# A helical minibinder for a sponge death domain-containing protein

The target is a death domain-containing protein from the sponge Amphimedon queenslandica, and the sequence used here may cover only one domain of it.

Target sequence: MAFHLQVTPILSGRTLNIRDLNEVIALLERHHYSKASYHQLGLCLKVSHNTLESITKDYRDVLPCFRECLVSWLRKADGVETPTMDTLIAALRGIGENAVADGIDEEKQIYNNLPRSEIMSQDRLTTTPTLEVNEDHPNQPTIL

The site combines helical surface, including a stretch with both acidic and hydrophobic side chains, with neighbouring loops. The binder is a 77-residue minibinder that addresses it with two helices.

Starting binder: SPEEEARLLARIARLKEKLYKAYAYAVKLLRAKRALMKNPESPENQKKIKITEEMMKPAIFKIVRLLAQIQETADKL

Predicted structure:
């Protein structure tokens, strides 16, 4: 079986899994989520109190506790509902992190407004060997 | 090979860093437009909204290109 790397953005509304952990952390970090509230977030994500209590006992620092809370959620510990970005957004609002939830919603809005024809162009199997996109003065970023 | 896999994963990580920065810039533009829309009757604000929308186009295309590059790189794994 070929290696399958899931590259569909977590903003797409798809089911999340443990492979998405670092992308979820990066999303929360760029929106300035306070990791000290991990226990409250975990409860809103339906991670059980017993699991969160065990996490707090097993780890000393906020960062490992926060990370393990998200791991428990993404692995569906305690029978939590299917993890999605909408579930995370709702949990953030439930603990009063509305600015974080708003920022994530704004990224979702940008993703949902991406040009569909540009995304679908990778399905063009007919080769256009002489066509160079940069030479038609498209709005292409030249800063690399 | 393990070496090529490591190189492809490292490239994906670098592309993701660029993608996150591109999202942050696009969000900044969206927020600027939203603030201007609080006073949509202002001719000055209408002009600035139009400028912001024109800046948004290349920002969106950059996000699309980065997503495509990440997928292309991942397909080699």
């Amino acid at each position: 079986m070929a290696f399958h790397l899931q590259v569909t953005p977590i903003l797409s509304g798809r089911t999340l899994n443990i492979r998405d952990l670092n992308e979820v952390i990066a999303l929360l970090e760029r929106h300035h989520y306070s990791k000290a509230s991990y226990h409250q977030l975990g409860l809103c994500l339906k991670v059980s109190h017993n699991t969160l209590e065990s996490i707090t006992k097993d780890y000393r620092d906020v960062l490992p506790c926060f990370r393990e809370c998200l791991v428990s959620w993404l692995r569906k510990a305690d029978g939590v509902e299917t993890p999605t970005m909408d579930t995370l957004i709702a949990a953030l609002r439930g603990i009063g992190e509305n600015a974080v939830a708003d920022g994530i919603d704004e990224e979702k809005q940008i993703y949902n407004n991406l040009p569909r024809s540009e995304i679908m162009s990778q399905d063009r199997l007919t080769t256009t060997p002489t066509l160079e996109v940069n030479e038609d003065h498209p709005n292409q970023p030249t800063i690399l | 090979s393990p070496e090529e896999e490591a190189r492809l994963l490292a490239r994906i990580a670098r592309l993701k860093e660029k993608l996150y920065k591109a999202y942050a810039y696009a969000v900044k533009l969206l927020r600027a437009k939203r603030a201007l829309m609080k006073n949509p009757e202002s001719p000055e604000n209408q002009k600035k909204i139009k400028i912001t929308e024109e800046m948004m186009k290349p920002a969106i295309f950059k996000i699309v290109r980065l997503l495509a590059q990440i997928q292309e790189t991942a397909d080699k794994l």

All structures and outcomes here come from computation, and none has been measured. Each mutant is built on the current lead, the best design so far, and compared with it. Substitutions always refer to the binder.

## The facing surfaces of helices 1 and 2

V27F is predicted to be severely damaging. The binder's Val27, in helix 1, rests against target Glu106 and Glu107, whereas the mutant has no reliable pose. A phenyl ring is probably too large for a position so close to the target helix.

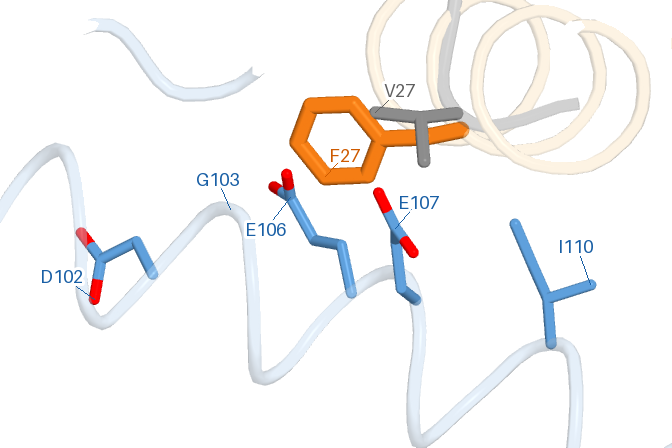
V27F laid onto the earlier pose near target Glu106, Glu107 and Ile110, with the old side chain gray, the new one orange and target residues blue. These views use one predicted model apiece and draw its polar contacts as dashes; the text follows the consensus of the predictions, so the two can differ.

I70E is predicted to be tolerated, and the lead stays as it is. The pose shifts, but this helix 2 position contacts target Val7 with either side chain. Glutamate's methylenes may stand in for isoleucine while its charge stays in solvent.

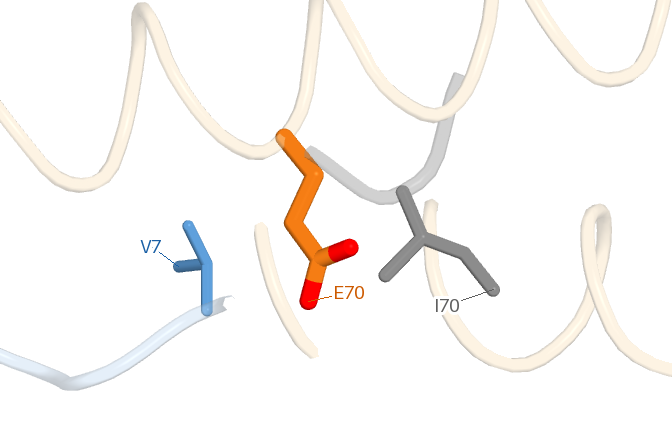
I70E beside target Val7.

K16Y+R31F is far inferior by the score. In helix 1, Lys16 only grazes target Glu23, while Arg31 lies against target Glu106 and forms a salt bridge with it. With both made aromatic, no dependable pose emerges. Losing the bridge is a plausible cause, though the pair does not isolate it.

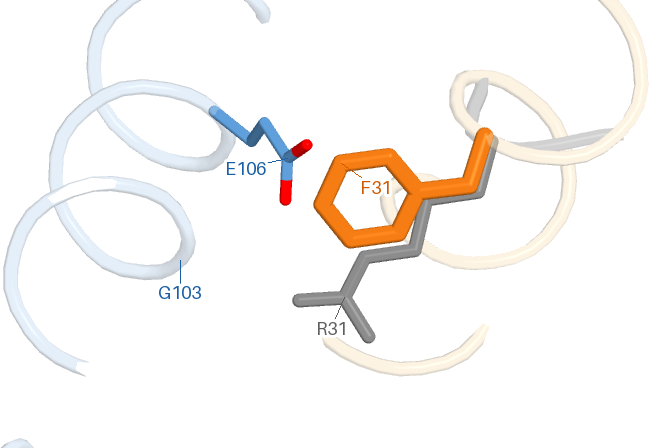
R31F laid onto the earlier pose, with target Gly103 and Glu106.

Prediction marks Y20L+F61I as heavily damaging. The binder's Tyr20 normally covers target Ala26 and Arg30, and its Phe61 sits on target Pro115. The mutant cannot be placed with confidence. Flat rings suit arginine and proline surfaces, but either loss could be responsible.

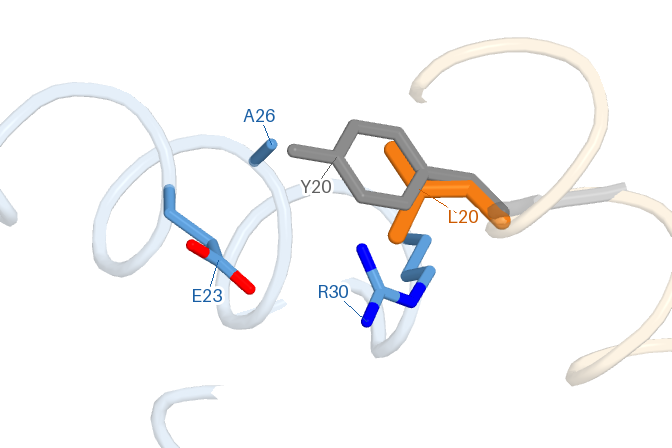
Y20L laid onto the earlier pose, with target Glu23, Ala26 and Arg30.

By the score, Y20L+L67K is much inferior to the current lead. The binder adopts a different pose, where its Leu20 keeps target Arg30 but loses Ala26. Binder Leu67 had nestled against target Pro9 and Tyr111. The lysine retains Pro9, hydrogen-bonds to Tyr111 and pairs with target Glu23, but also approaches the like charge of Arg30. New polar bonds evidently do not guarantee a better design.

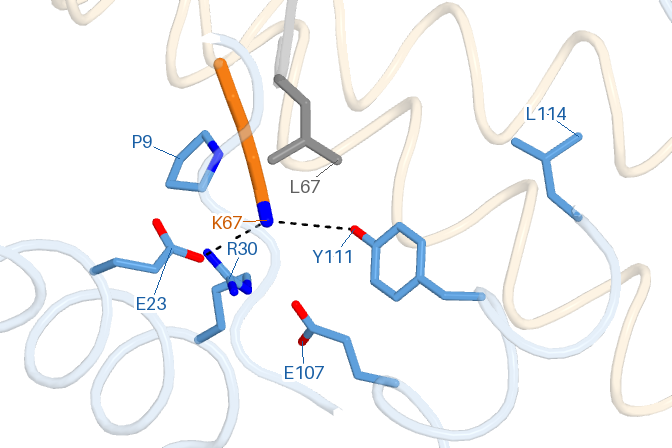
L67K among target Pro9, Glu23, Arg30 and Tyr111.

R34K scores level with the lead and is not kept. In a shifted pose, the helix 1 lysine preserves arginine's salt bridge to target Glu106 and adds a hydrogen bond to target Gln109. Either positive side chain appears to serve.

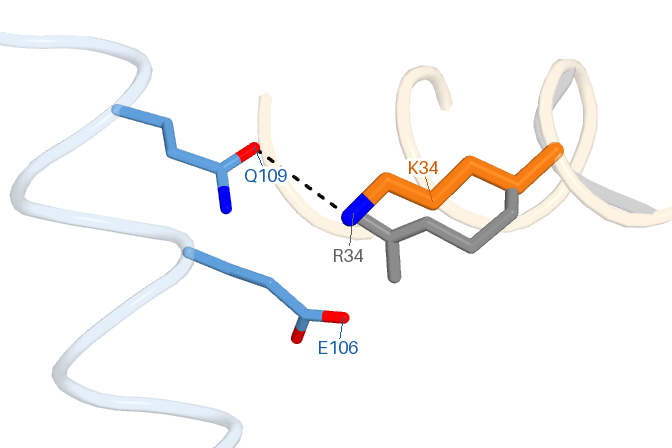
R34K with target Glu106 and Gln109, the old binder laid onto the new pose.

For Y20F+I63L, the prediction is serious damage. The binder docks differently, its Phe20 leaving target Ala26 and Arg30 for Phe3. Binder Ile63 had pressed on target Leu114, whereas the leucine merely brushes target Ile110. Every mutant lacking Tyr20 fares badly, which suggests that it matters, although each carries a second substitution.

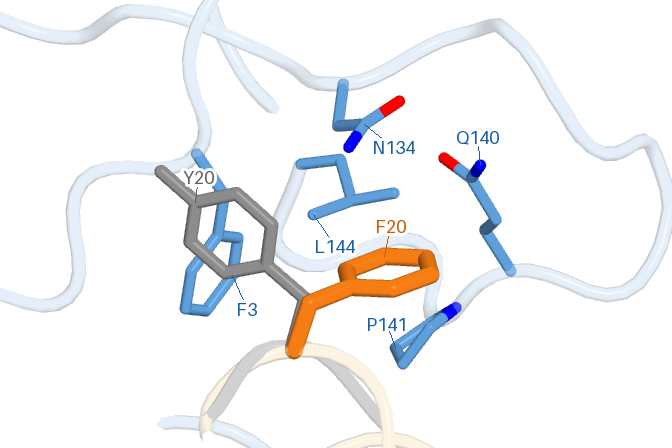
Y20F near target Phe3, the old binder laid onto the new pose.

A26F+Q71N comes out far inferior by the score. Binder Ala26 sits against target Ile110, and binder Gln71 reaches target Val7. The mutant yields no trustworthy pose. Crowding by the new ring is one possibility, and the shorter reach of asparagine is another.

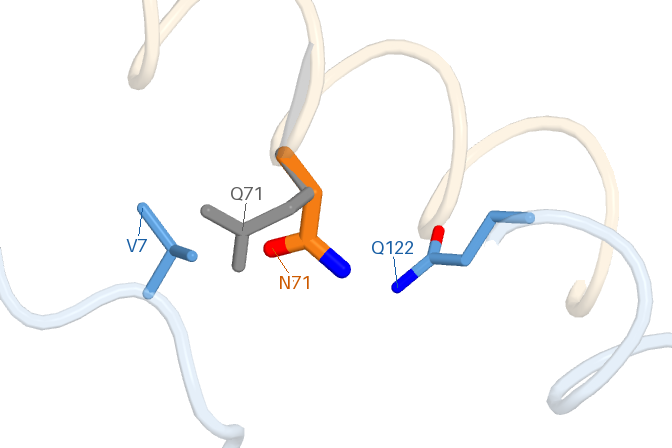
Q71N laid onto the earlier pose, with target Val7 and Gln122.

## The target's Pro115 loop and Glu106 helix

V64A is predicted to be advantageous and becomes the current lead. Val64, in helix 2, touches target Leu114 and Pro115, while alanine, in a shifted pose, touches Pro115 and Glu118. The smaller side chain may let the helix settle more comfortably against the loop. Alanine also favors helical structure more than valine does.

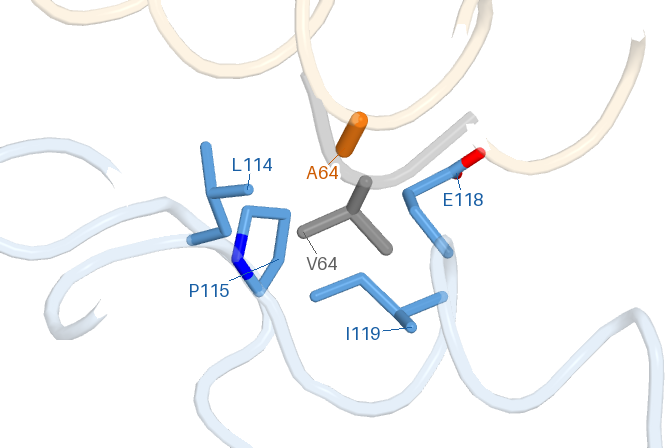
V64A with target Leu114, Pro115, Glu118 and Ile119.

V27I+A68R is superior by the score, so both substitutions join V64A in the lead. In the previous lead, binder Val27 meets target Glu106, Glu107 and Ile110, whereas isoleucine contacts only Glu106. On helix 2, Ala68 scarcely reaches target Glu118, and the longer arginine lies against target Ser121. That reach may help, but neither substitution is tested alone. Position 27 does accept an extra carbon, in contrast to a phenyl ring.

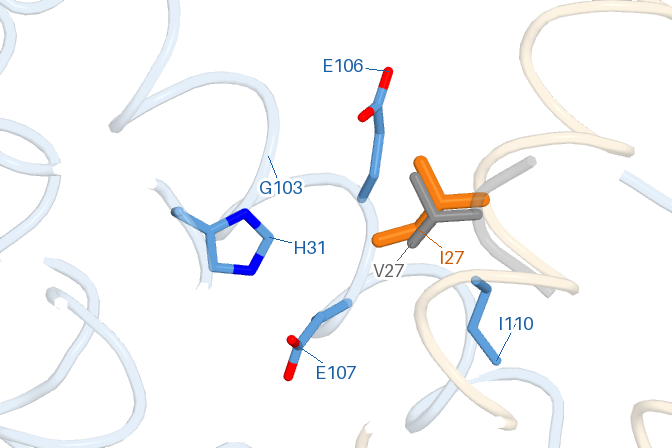
V27I with target Glu106, Glu107 and Ile110.

R31T is predicted to be very damaging. Arginine's packing and salt bridge with target Glu106 both disappear, and threonine finds no stable partner. As the pose shifts, binder Tyr20, Tyr23 and Ile27 lose target Arg30, Leu11 and Glu106, respectively. Binder Lys16 gains a hydrogen bond to the backbone of target Val7, and binder Leu19 meets target Thr8 and Pro9, without making up the loss. This single substitution suggests that Arg31 holds helix 1 in register, consistent with the result for K16Y+R31F.

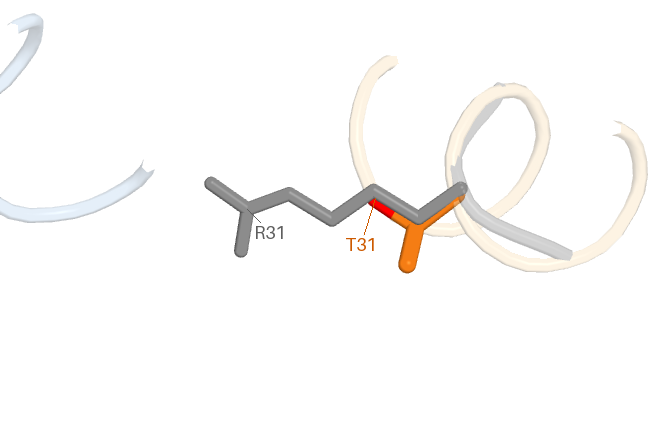
R31T with the old binder laid onto the new pose and no target residue close enough to draw.

## The binder's flanks and the target's C-terminal tail

K47R+M55N is predicted to be tolerated, leaving the lead unchanged. Neither helix 2 position has a lasting target contact before or after, which probably explains the indifference.

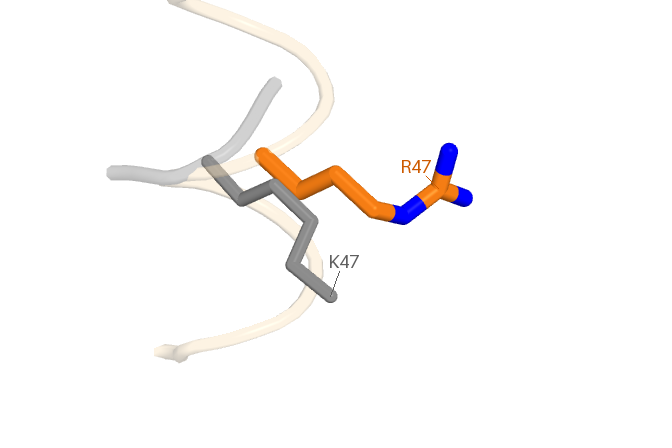
K47R, with no target residue close enough to draw.

The score does not separate A32I from the lead, and it is set aside. This helix 1 position makes no consistent contact as alanine or isoleucine, so the added hydrophobic bulk has no evident partner.

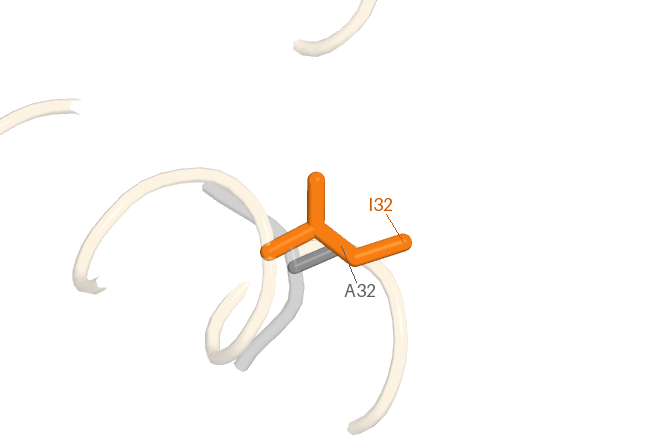
A32I, with no target residue near enough to show.

K28G+A32I is likewise neutral by the score and is not adopted. Neither original residue holds the target, but in a shifted pose Gly28 skims target Pro141 and Ile32 leans on target Ile143. Binder Tyr25 also picks up target Gln140, and binder Ile27 picks up target Glu107. The tail may be too flexible to reward contact, or glycine's cost to the helix may offset a gain.

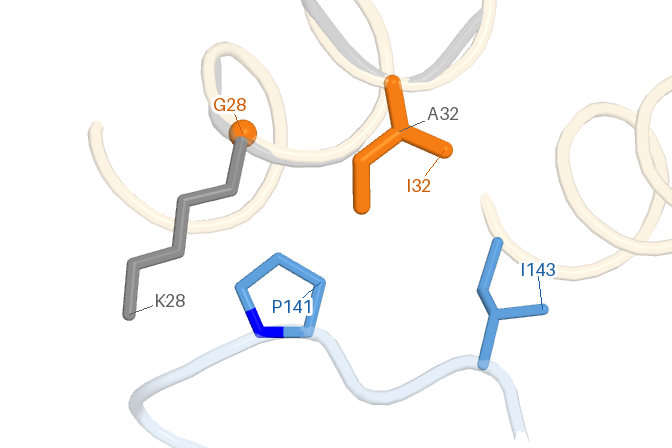
K28G+A32I with target Pro141 and Ile143, the old binder laid onto the new pose.

A59V is predicted to be tolerated, without displacing the lead. Although next to binder Ile60 in helix 2, neither alanine nor valine engages the target steadily.

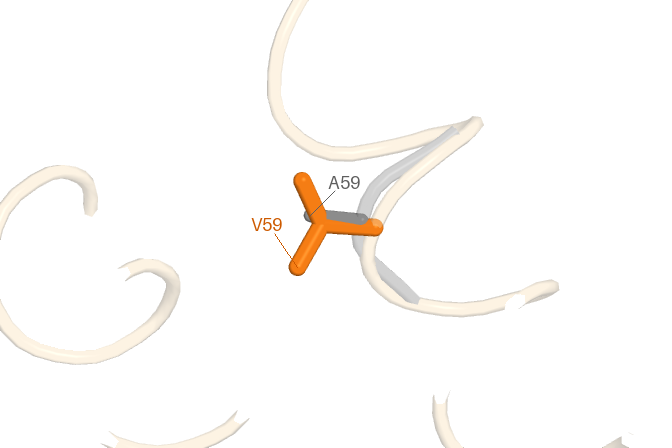
A59V, with no target residue within drawing range.

With A32I+F61Y the score is essentially unchanged, and so is the lead. Binder position 32 again has no stable contact. Tyr61 keeps phenylalanine's hold on target Pro115 and Glu118, adds Asn139 and Pro141, and hydrogen-bonds to the Asn139 backbone. Retaining the ring seems sufficient, and the extra tail contacts bring no predicted benefit.

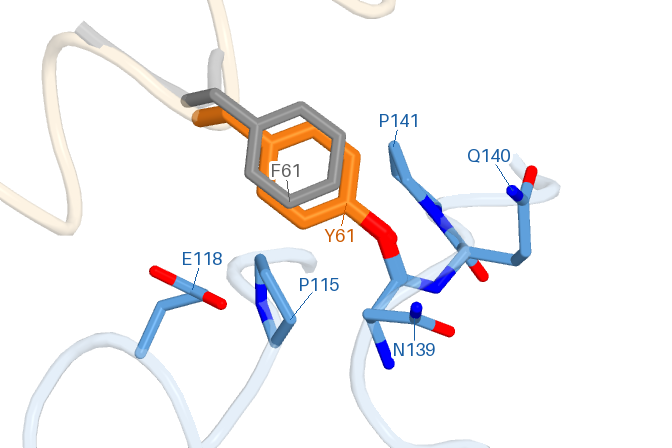
F61Y with target Pro115, Glu118, Asn139 and Pro141.

K57R ties with the lead by the score and is not carried forward. The pose shifts, but this helix 2 position keeps its positive charge and has no persistent target partner in either form.

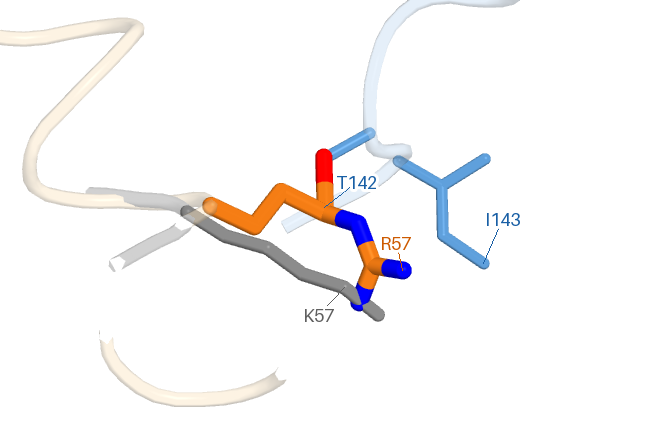
K57R with target Thr142 and Ile143.

T52A is predicted to be tolerated and is also left out. Neither side chain at this helix 2 position makes steady contact with the target. Binder Gln71 loses target Val7, a distant change that the local contacts do not explain.

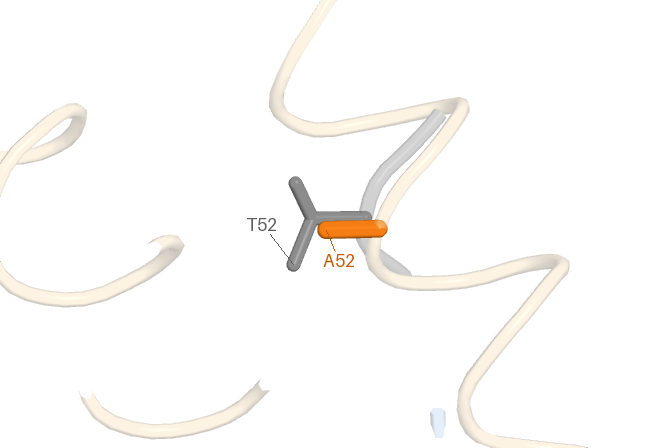
T52A, with no target residue close enough to show.

## The resulting interface

The best design carries V27I+V64A+A68R. It is far superior to the starting binder by the score, and its interface is predicted with confidence.

Final binder: SPEEEARLLARIARLKEKLYKAYAYAIKLLRAKRALMKNPESPENQKKIKITEEMMKPAIFKIARLLRQIQETADKL

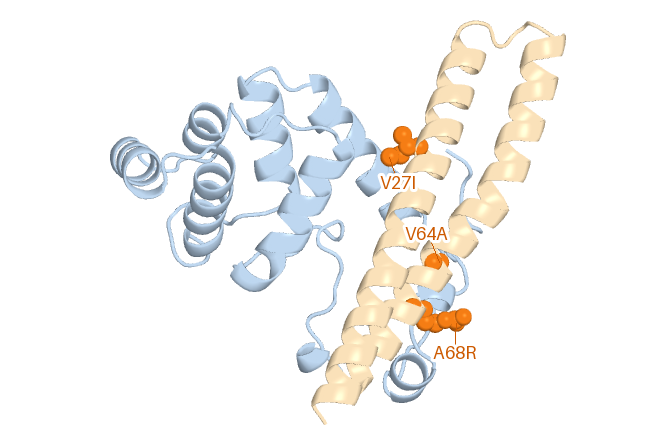
The final complex, with the target pale blue, the binder pale orange and side chains that differ from the start as orange spheres.

On helix 1, the predictions favor positive side chains facing target Glu106: arginine at binder position 31, and arginine or lysine at 34. A branched aliphatic residue suits position 27, beside binder Leu30. Binder Tyr20 is best retained against target Arg30. Binder Tyr23 and Ala26 cover target Ile110, although Tyr23 is never varied and Ala26 changes only in a pair.

On helix 2, the favored design sets Ile60 and Ile63 against target Leu114, with an aromatic ring at 61 and a small alanine at 64 against target Pro115 and Glu118. Binder Leu67 provides a hydrophobic contact with target Tyr111 and Ile119. Binder Arg68 reaches target Ser121, though its benefit is seen only together with Ile27.

The predictions argue most directly against phenylalanine at binder position 27 and against giving up Arg31. Paired substitutions also counsel caution about replacing Tyr20, enlarging Ala26 or putting a charge at 67. The substitutions tried on the binder's flanks, including those that add contacts with the target's tail, offer no predicted gain.